The target was the acyl-coenzyme A thioesterase THEM4, an enzyme that hydrolyses fatty acyl-CoA esters. The site comprised its N-terminal segment, a loop bearing a tryptophan and acidic residues, and the end of a helix with the loop that follows it.

Target sequence: MTDHTLSLQALAAPEGTCYGCGCSHPSGLHLQSHWDADGVHLVCRHSPDSTFIGWPGLVYGGLLAMLVDCHSNWTAMAYHYRNEGREPGSLPRIDCVTGTLNLTYLKPTPMGVELLLKARVEGEVGRKSRVICEVWAEDVLTVTADSVFVRVDTEKLKLKAHGQA

Starting nanobody (VHH): QVQLVESGGGLVQAGGSLRLSCAASGRTISHYTMGWFRQAPGKERESVAAISHNGKNTHYADSVKGRFTISRDNSKNTVYLQMNSLKPEDTAVYYCAAAPAYVRLRPEYYLYWGQGTQVTVSS

In silico complex, binder last:
Amino acid sequence: MTDHTLSLQALAAPEGTCYGCGCSHPSGLHLQSHWDADGVHLVCRHSPDSTFIGWPGLVYGGLLAMLVDCHSNWTAMAYHYRNEGREPGSLPRIDCVTGTLNLTYLKPTPMGVELLLKARVEGEVGRKSRVICEVWAEDVLTVTADSVFVRVDTEKLKLKAHGQA
Amino acid sequence: QVQLVESGGGLVQAGGSLRLSCAASGRTISHYTMGWFRQAPGKERESVAAISHNGKNTHYADSVKGRFTISRDNSKNTVYLQMNSLKPEDTAVYYCAAAPAYVRLRPEYYLYWGQGTQVTVSS
Repeated sequence: MTDHTLSLQALAAPEGTCYGCGCSHPSGLHLQSHWDADGVHLVCRHSPDSTFIGWPGLVYGGLLAMLVDCHSNWTAMAYHYRNEGREPGSLPRIDCVTGTLNLTYLKPTPMGVELLLKARVEGEVGRKSRVICEVWAEDVLTVTADSVFVRVDTEKLKLKAHGQA
Repeated sequence: QVQLVESGGGLVQAGGSLRLSCAASGRTISHYTMGWFRQAPGKERESVAAISHNGKNTHYADSVKGRFTISRDNSKNTVYLQMNSLKPEDTAVYYCAAAPAYVRLRPEYYLYWGQGTQVTVSS
């Protein structure tokens, strides 16, 4: 994303403490999701730290699941905000939780390159939203995901959200 | 890519009205928030109005609220700005812009920009 734009996470949840994408996590990954110019996908770029090695020369597969989970969740929430004609982070907050996270590992993901995650909602945006996510290492598609994110009532999750702030 | 072309600018007396149009091509604007921005000589570009992708939500800068109306017709791939009760301080180049998110009046989130149309309001 460009130098002048805030991520969806920074706009909607600057106080967030998620290890993967929380802006305020002291040592997390601080993943950043942005709308792509095509108006369909959200994108996230991430260069894994060498400590996330799996097999020699390859990225740990569990990290790839973490990247997909966070970016896909924010893709669902971004679609919700747009569909309601609201700025990300406007009240009442839109929050989603992972319902299913289904990854297919197509090829090994090499260490030492910047990864590009591209995600979109497939079909309707509703209480359950289906998110398709791809992980690219340069021009090579290494992981696909087909996951479900469930919109939740912030009042029911108040203690958890409050404790994370 | 989305190309945006504004039209309908011109010279108008204070108190008058003008309607700007923004014709889009390349892609349908049905996925995009559309906005109007303006820049007067020697000033920073300022936000005027925004409208959500389906037209149901709008937002206006305080300086134009009640006088300007943004609207869209997705079937014509066009966005409009109706400007009433014009004042000399409305004199500026007006730009149409498109963003995938509804970020209201934050110009840094608008990805596509037209080349602008001049509006001059004389006293």

Residues were numbered sequentially along each chain, not by an antibody scheme. Nothing was measured in the laboratory: every structure was predicted, and every effect was judged from the computed interface.

In the starting complex, binder Arg27, Tyr32, Leu111 and Tyr112 gathered around target Ala37, while binder Pro100 and Ala101 rested on target Trp35. Binder His31, His53, Asn57, Tyr102 and Arg104 met the target stretch from Arg82 to Glu87, and binder Tyr109 reached the N-terminal segment. Each candidate was made from, and compared with, the best design so far, termed the incumbent.

The first candidate combined S52L/R104L/L111F. Binder Ser52 in CDR2 had grazed target Gly85, while in CDR3 Arg104 had lain against target Glu87 and Leu111 against target Ala37. Predicted affinity was lower, and the nanobody could not be placed reliably. Removing a positive charge beside a glutamate may have hurt, as may the added bulk at the other positions, but the effects could not be separated.

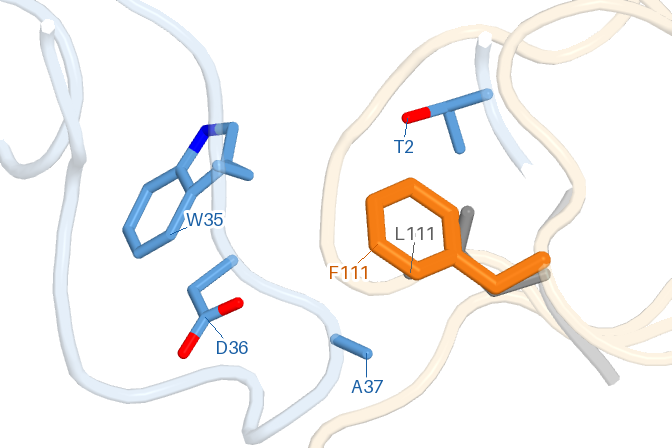
L111F near target Thr2, Trp35, Asp36 and Ala37, with the old side chain in gray, the new one in orange and target residues in blue. Dashes in these pictures mark polar contacts in a single prediction; the text counts only contacts that most of the models share.

Y32W replaced a CDR1 tyrosine that hydrogen-bonded to the backbone of target Ala37 and Asp38. This candidate was predicted to bind worse and gave no dependable binding mode. Tryptophan is also aromatic, but it lacks the hydroxyl, and its larger ring probably could not offer a donor to the loop in the same geometry.

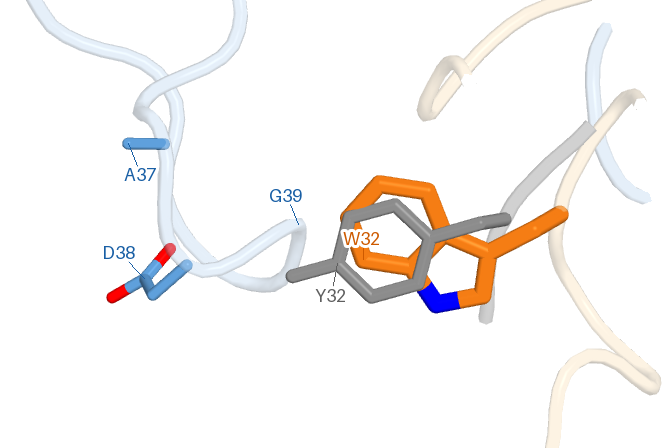
Y32W beside target Ala37, Asp38 and Gly39.

S52D put a carboxylate in place of the CDR2 serine that lightly touched target Gly85. Predicted affinity fell, and the binder's position became uncertain. A glycine presents only backbone, so the aspartate may have been brought near carbonyl oxygens with nothing to offset its charge or make room for its size.

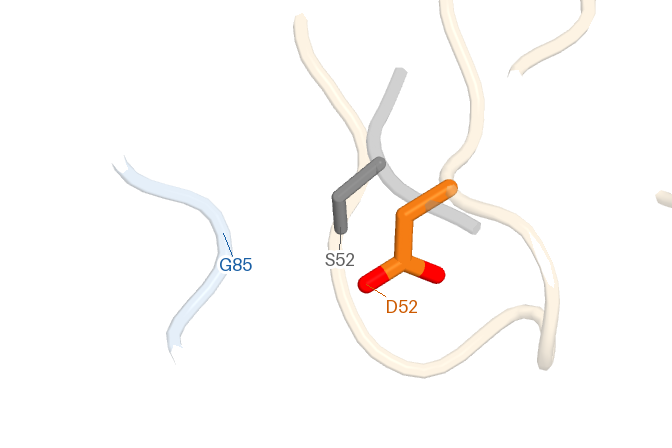
S52D beside target Gly85.

In CDR3, A101P altered the alanine that rested on target Trp35. The result was lower predicted affinity, with no trustworthy model of the complex. A second proline directly after binder Pro100 would remove a backbone NH and restrict the loop, possibly excluding the shape needed at this surface.

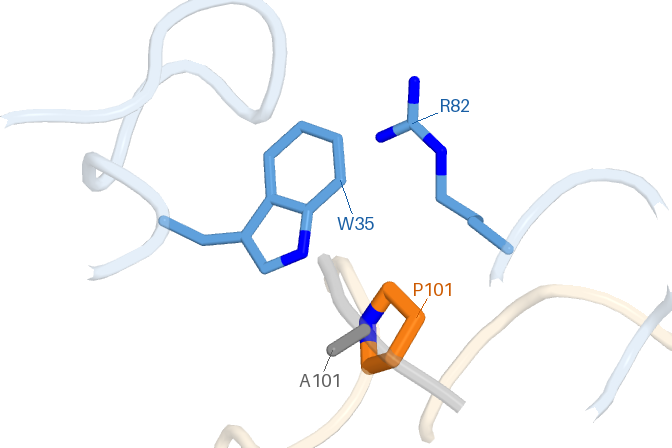
A101P with target Trp35 and Arg82.

Y102P exchanged the next CDR3 residue, a tyrosine lying against target Gly85 and Arg86. The candidate was predicted to bind worse, and its contacts could not be assigned. Proline both removed a broad aromatic surface and constrained the backbone, either of which could account for the loss.

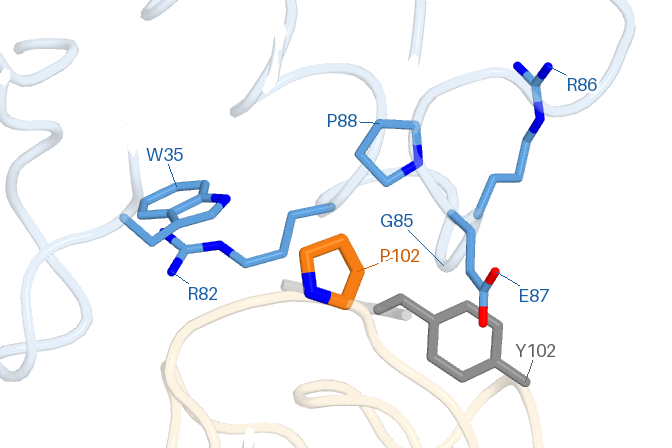
Y102P with target Trp35, Arg82 and the loop from Gly85 to Pro88.

S52W introduced an indole where binder Ser52 had only brushed target Gly85. Predicted affinity was lower, and no convincing pose emerged, so the starting design remained the incumbent. A faint contact need not imply an empty pocket, and there was probably too little room here for so large a ring.

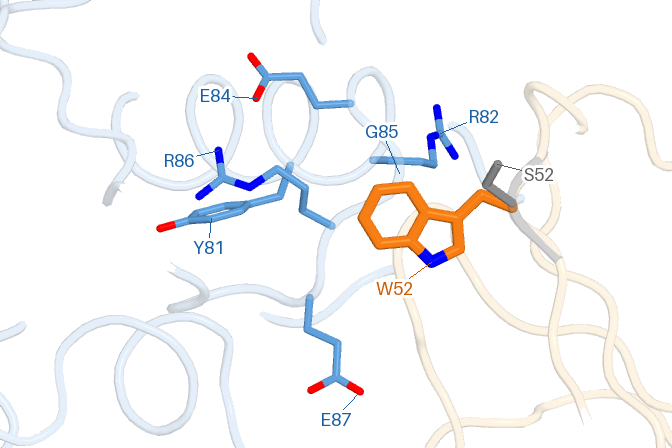
S52W laid onto the earlier design's pose, with target Tyr81, Arg82 and Glu84 to Glu87.

Y109F removed the hydroxyl from a CDR3 tyrosine that contacted target Thr5 and Leu11 and hydrogen-bonded to the backbone of target Leu6. This candidate was predicted to bind better and became the incumbent. Phe109 kept the contacts with Thr5 and Leu11 without the hydrogen bond, and binder Ala101 eased away from target Trp35. The ring appeared sufficient for this partly nonpolar patch, although the contact changes, all losses, did not explain the gain.

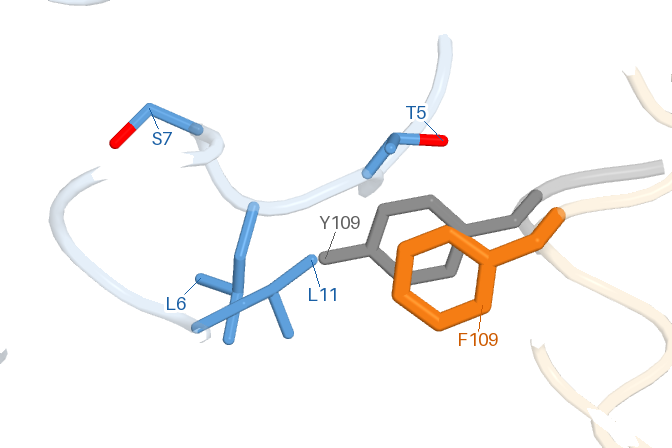
Y109F among target Thr5, Leu6, Ser7 and Leu11.

P100M replaced the CDR3 proline that sat against target Trp35 and, through its backbone, hydrogen-bonded to target Arg82. Predicted affinity was far lower, and the complex was no longer well defined. The proline ring probably held the backbone in position for Arg82 while supplying a compact nonpolar face, a combination that flexible methionine would not reproduce.

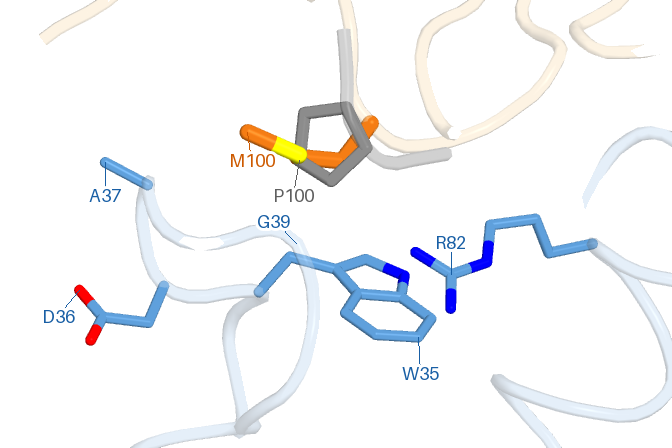
P100M with target Trp35, Asp36, Ala37, Gly39 and Arg82.

A101G deleted the methyl group of binder Ala101, by then only in marginal contact with target Trp35. Predicted affinity was higher, and the substitution was carried forward. Gly101 skimmed target Trp35 and Arg82, while binder Tyr102 gained contact with Arg82 and gave up a main-chain hydrogen bond to target Glu87. Together with the proline result, this suggested that backbone freedom at position 101 helped the neighbouring tyrosine settle.

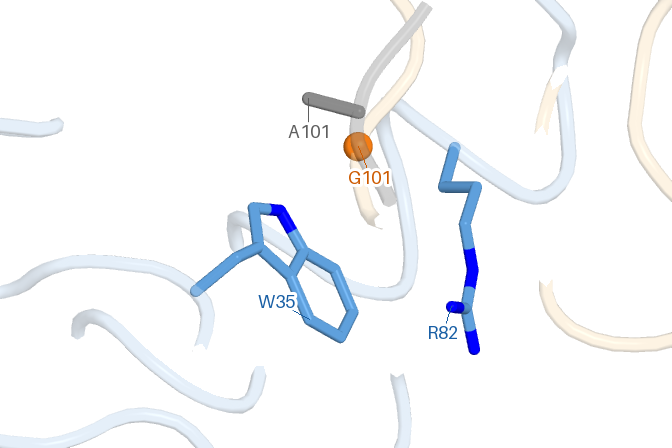
A101G with target Trp35 and Arg82.

T33A shortened a CDR1 threonine that had no persistent contact with the target. The candidate was predicted to bind worse. Ala33 made no lasting contact either, but CDR3 rearranged: Pro100 lost its hydrogen bond to target Arg82, Arg104 lost its packing against target Glu87, and Tyr102 moved from target Gly85 to Glu87 and Pro88. The threonine may have supported CDR3 indirectly in this background.

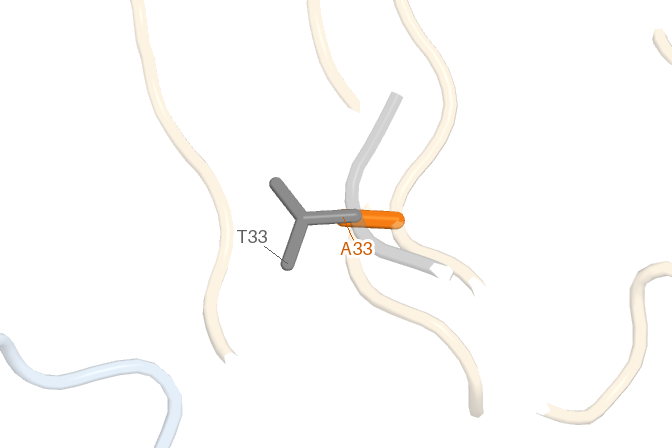
T33A, with no target residue close enough to be drawn.

H53Q changed the CDR2 histidine that leaned on target Arg82. Predicted affinity was lower than the incumbent's. Gln53 nevertheless kept that contact and added a hydrogen bond to the Arg82 backbone, and binder Asn54 gained one to the backbone of target Asn83. These contacts did not explain the result, though exposed hydrogen bonds often contribute little because they replace bonds to water.

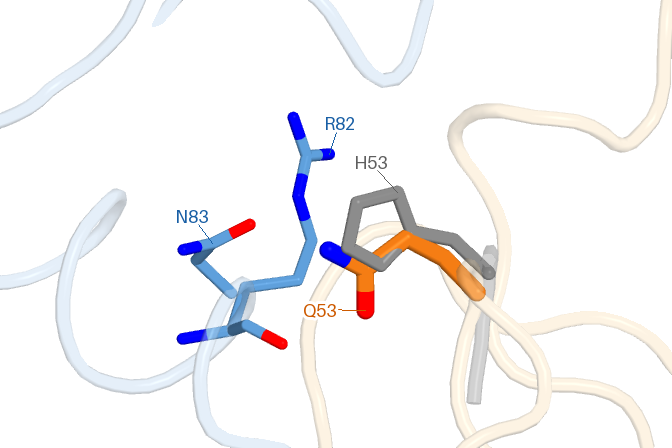
H53Q beside target Arg82 and Asn83.

N57R placed a long, positively charged side chain where the CDR2 asparagine had met target Gly85. This candidate was predicted to bind far worse and could not be positioned with confidence. Arginine may have been too large for the close approach to the glycine, or repelled by nearby target Arg86.

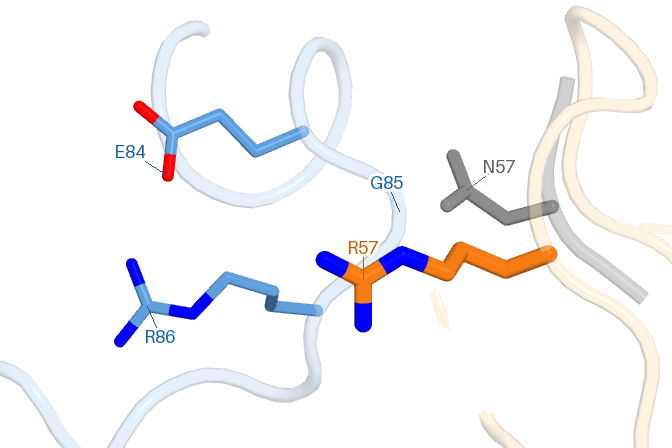
N57R near target Glu84, Gly85 and Arg86.

T33A/H53Q/N57A altered binder Thr33, which lacked a stable target contact, His53, which lay on target Arg82, and Asn57, which lay on target Gly85. Predicted affinity was higher, and all three substitutions entered the incumbent. The pose shifted, with Gln53 and Ala57 retaining their predecessors' partners and binder Asn54 hydrogen-bonding to the backbone of target Asn83. In CDR3, Pro100 moved from target Trp35 to Ala37, and Tyr102 from target Arg82 to Glu87. Since T33A and H53Q had each been unfavorable alone, their effects appeared to depend on context. A smaller residue at position 57 may have permitted the new seating, but N57A was not tested alone and could not be given the credit.

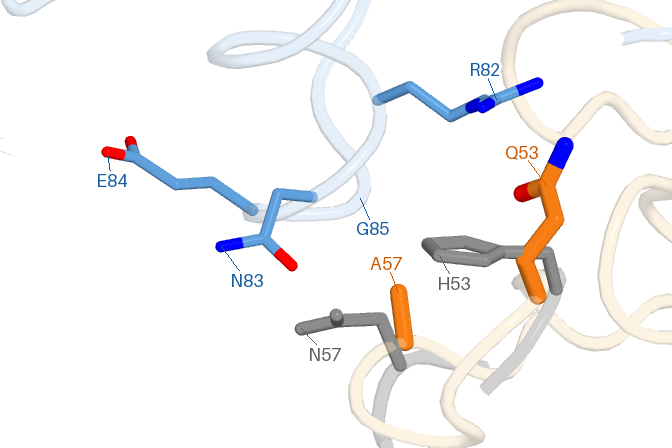
H53Q and N57A with target Arg82, Asn83, Glu84 and Gly85.

A99E introduced a glutamate at the base of CDR3, where the alanine had no consistent contact with the target. The candidate was predicted to bind far better and became the incumbent. Glu99 itself made no steady contact, but binder Tyr102 now packed against target Leu8 and Trp35 and hydrogen-bonded to Trp35. The benefit was therefore probably indirect, with the glutamate favoring a loop conformation in which the tyrosine could use both its ring and its hydrogen-bonding capacity.

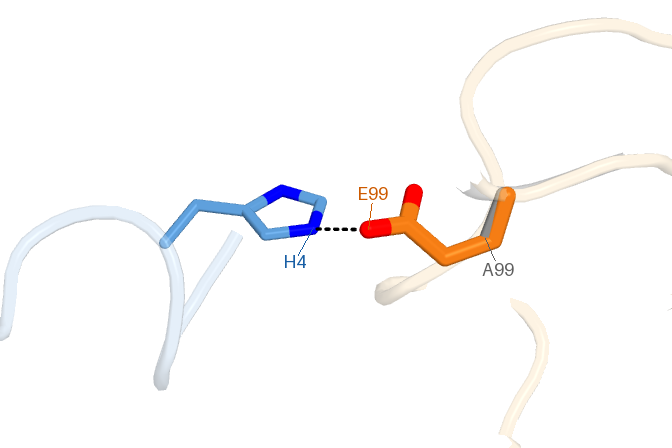
A99E with target His4.

V103R/L111I/Y112F changed three CDR3 residues: Val103 had lightly touched target Gly85 and Glu87, Leu111 had rested on target Ala37, and Tyr112 had just reached the same alanine. Predicted affinity was much lower. Arg103 extended to target Leu11 and Pro88, while Ile111 and Phe112 kept the earlier contacts. Binder Tyr102 lost its contact with target Leu8 and its hydrogen bond to Trp35, returning toward Gly85 and Arg86, and binder Pro100 went back from target Ala37 to Trp35. Displacement of the tyrosine was a plausible cause, perhaps through crowding by the arginine, although no substitution was isolated.

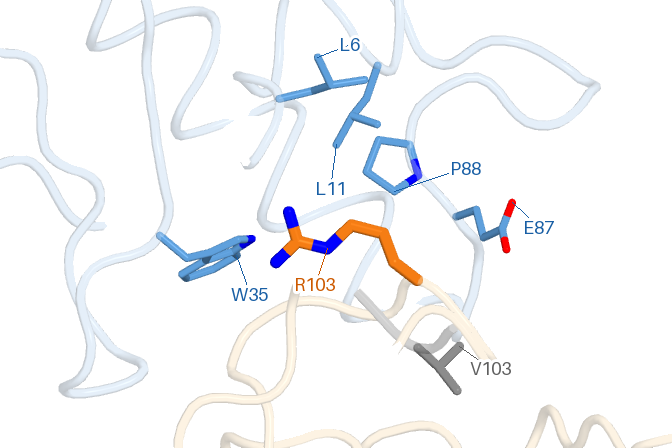
V103R, with the old binder laid onto the new pose, among target Leu6, Leu11, Trp35, Glu87 and Pro88.

S52I set a branched nonpolar side chain in place of the serine at the edge of target Gly85. This candidate was predicted to bind worse. Ile52 made firmer contact with Gly85, but binder Ala57 lost its own, suggesting that the extra bulk propped CDR2 away from the target. That reading fitted the leucine, aspartate and tryptophan variants, all larger than serine.

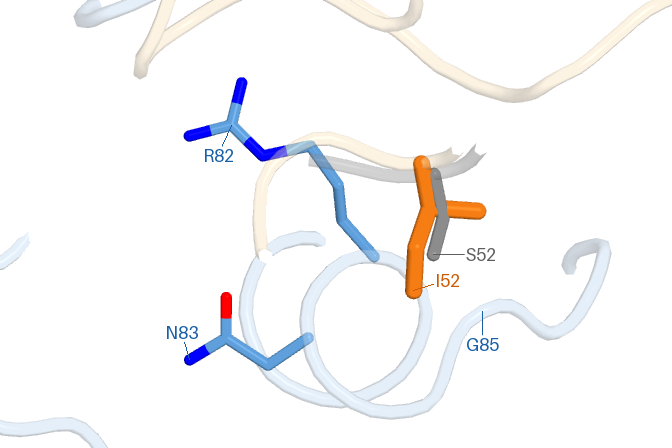
S52I with target Arg82, Asn83 and Gly85.

F109Y restored the hydroxyl to binder Phe109, which now lay against target Thr2 and Asp3 and hydrogen-bonded through its backbone to target His4. Predicted affinity was essentially unchanged, and the incumbent kept phenylalanine. Tyr109 contacted Asp3 and His4 without that hydrogen bond. The ring had changed partners since the original Y109F substitution, and its more polar surroundings may have accommodated either residue.

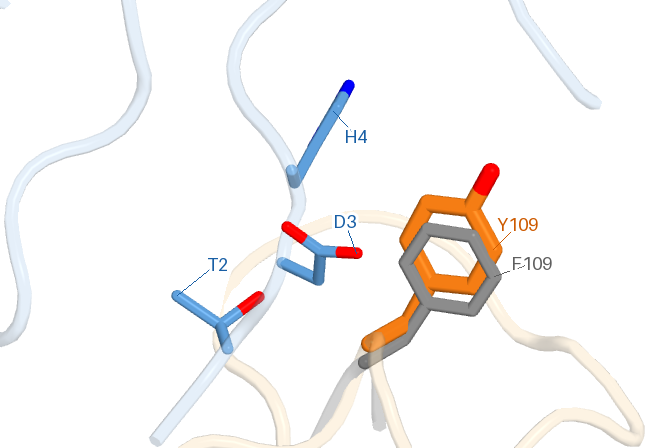
F109Y beside target Thr2, Asp3 and His4.

G101F/F109Y/L111Q replaced binder Gly101, which skimmed target Trp35 and Arg82, Phe109, which engaged target Thr2 to His4, and Leu111, which covered target Ala37. The candidate was predicted to bind far worse, with no reliable pose. As F109Y alone had been neutral, suspicion fell on the other substitutions. Phenylalanine could have crowded and stiffened the turn, and glutamine could have weakened a nonpolar contact, but their shares were unresolved.

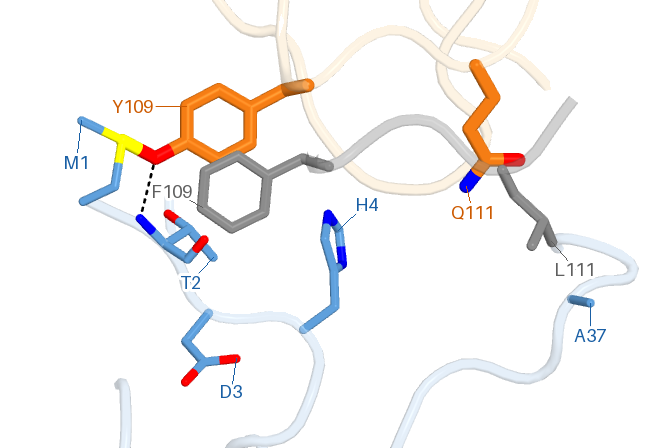
F109Y and L111Q with target Met1 to His4 and Ala37.

The best design overall was thus the candidate produced by A99E. It carried T33A/H53Q/N57A/A99E/A101G/Y109F, had a confidently modelled interface, and was predicted to bind far better than the starting nanobody.

Final sequence: QVQLVESGGGLVQAGGSLRLSCAASGRTISHYAMGWFRQAPGKERESVAAISQNGKATHYADSVKGRFTISRDNSKNTVYLQMNSLKPEDTAVYYCAAEPGYVRLRPEFYLYWGQGTQVTVSS

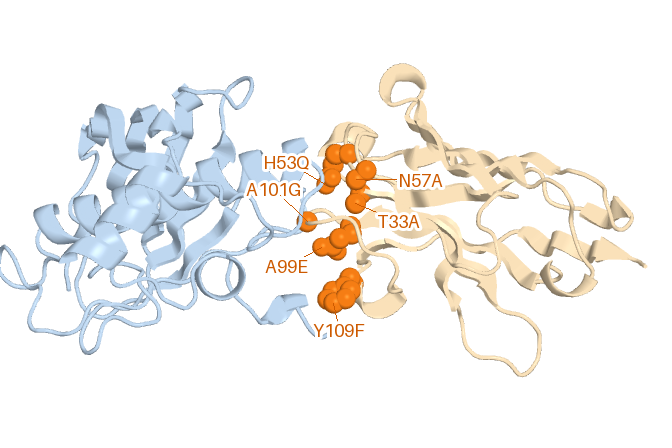
The whole final complex, with the target in pale blue, the binder in pale orange and the side chains that differ from the start as orange spheres.

Taken together, the predictions favored a binder centred on a tyrosine at position 102, lying among target Leu8, Trp35, Tyr81, Arg82 and Pro88 and hydrogen-bonding to Trp35 and the Ala78 backbone. It was best presented by the preceding glutamate, proline and glycine at positions 99 to 101. Elsewhere in CDR3, Arg104 supplied a positive charge for salt bridges with target Asp3 and Glu87, either phenylalanine or tyrosine at 109 suited the target's N terminus, and Leu111 gave nonpolar cover to target Ala37.

In CDR1, the favored design kept Arg27 and Tyr32 as hydrogen-bond donors to the target backbone around Ala37, with His31 against target Gly39 and Val40. In CDR2, it had small residues at 52 and 57 facing target Gly85, with Gln53 on target Arg82 and Asn54 bonded to target Asn83. Ala33 and Gln53 were favored only as a set with Ala57. The predictions argued against anything larger than serine at 52, arginine at 57, tryptophan at 32, methionine at 100, proline at 101 or 102, and combined changes that drew Tyr102 away from target Leu8 and its hydrogen bond with Trp35.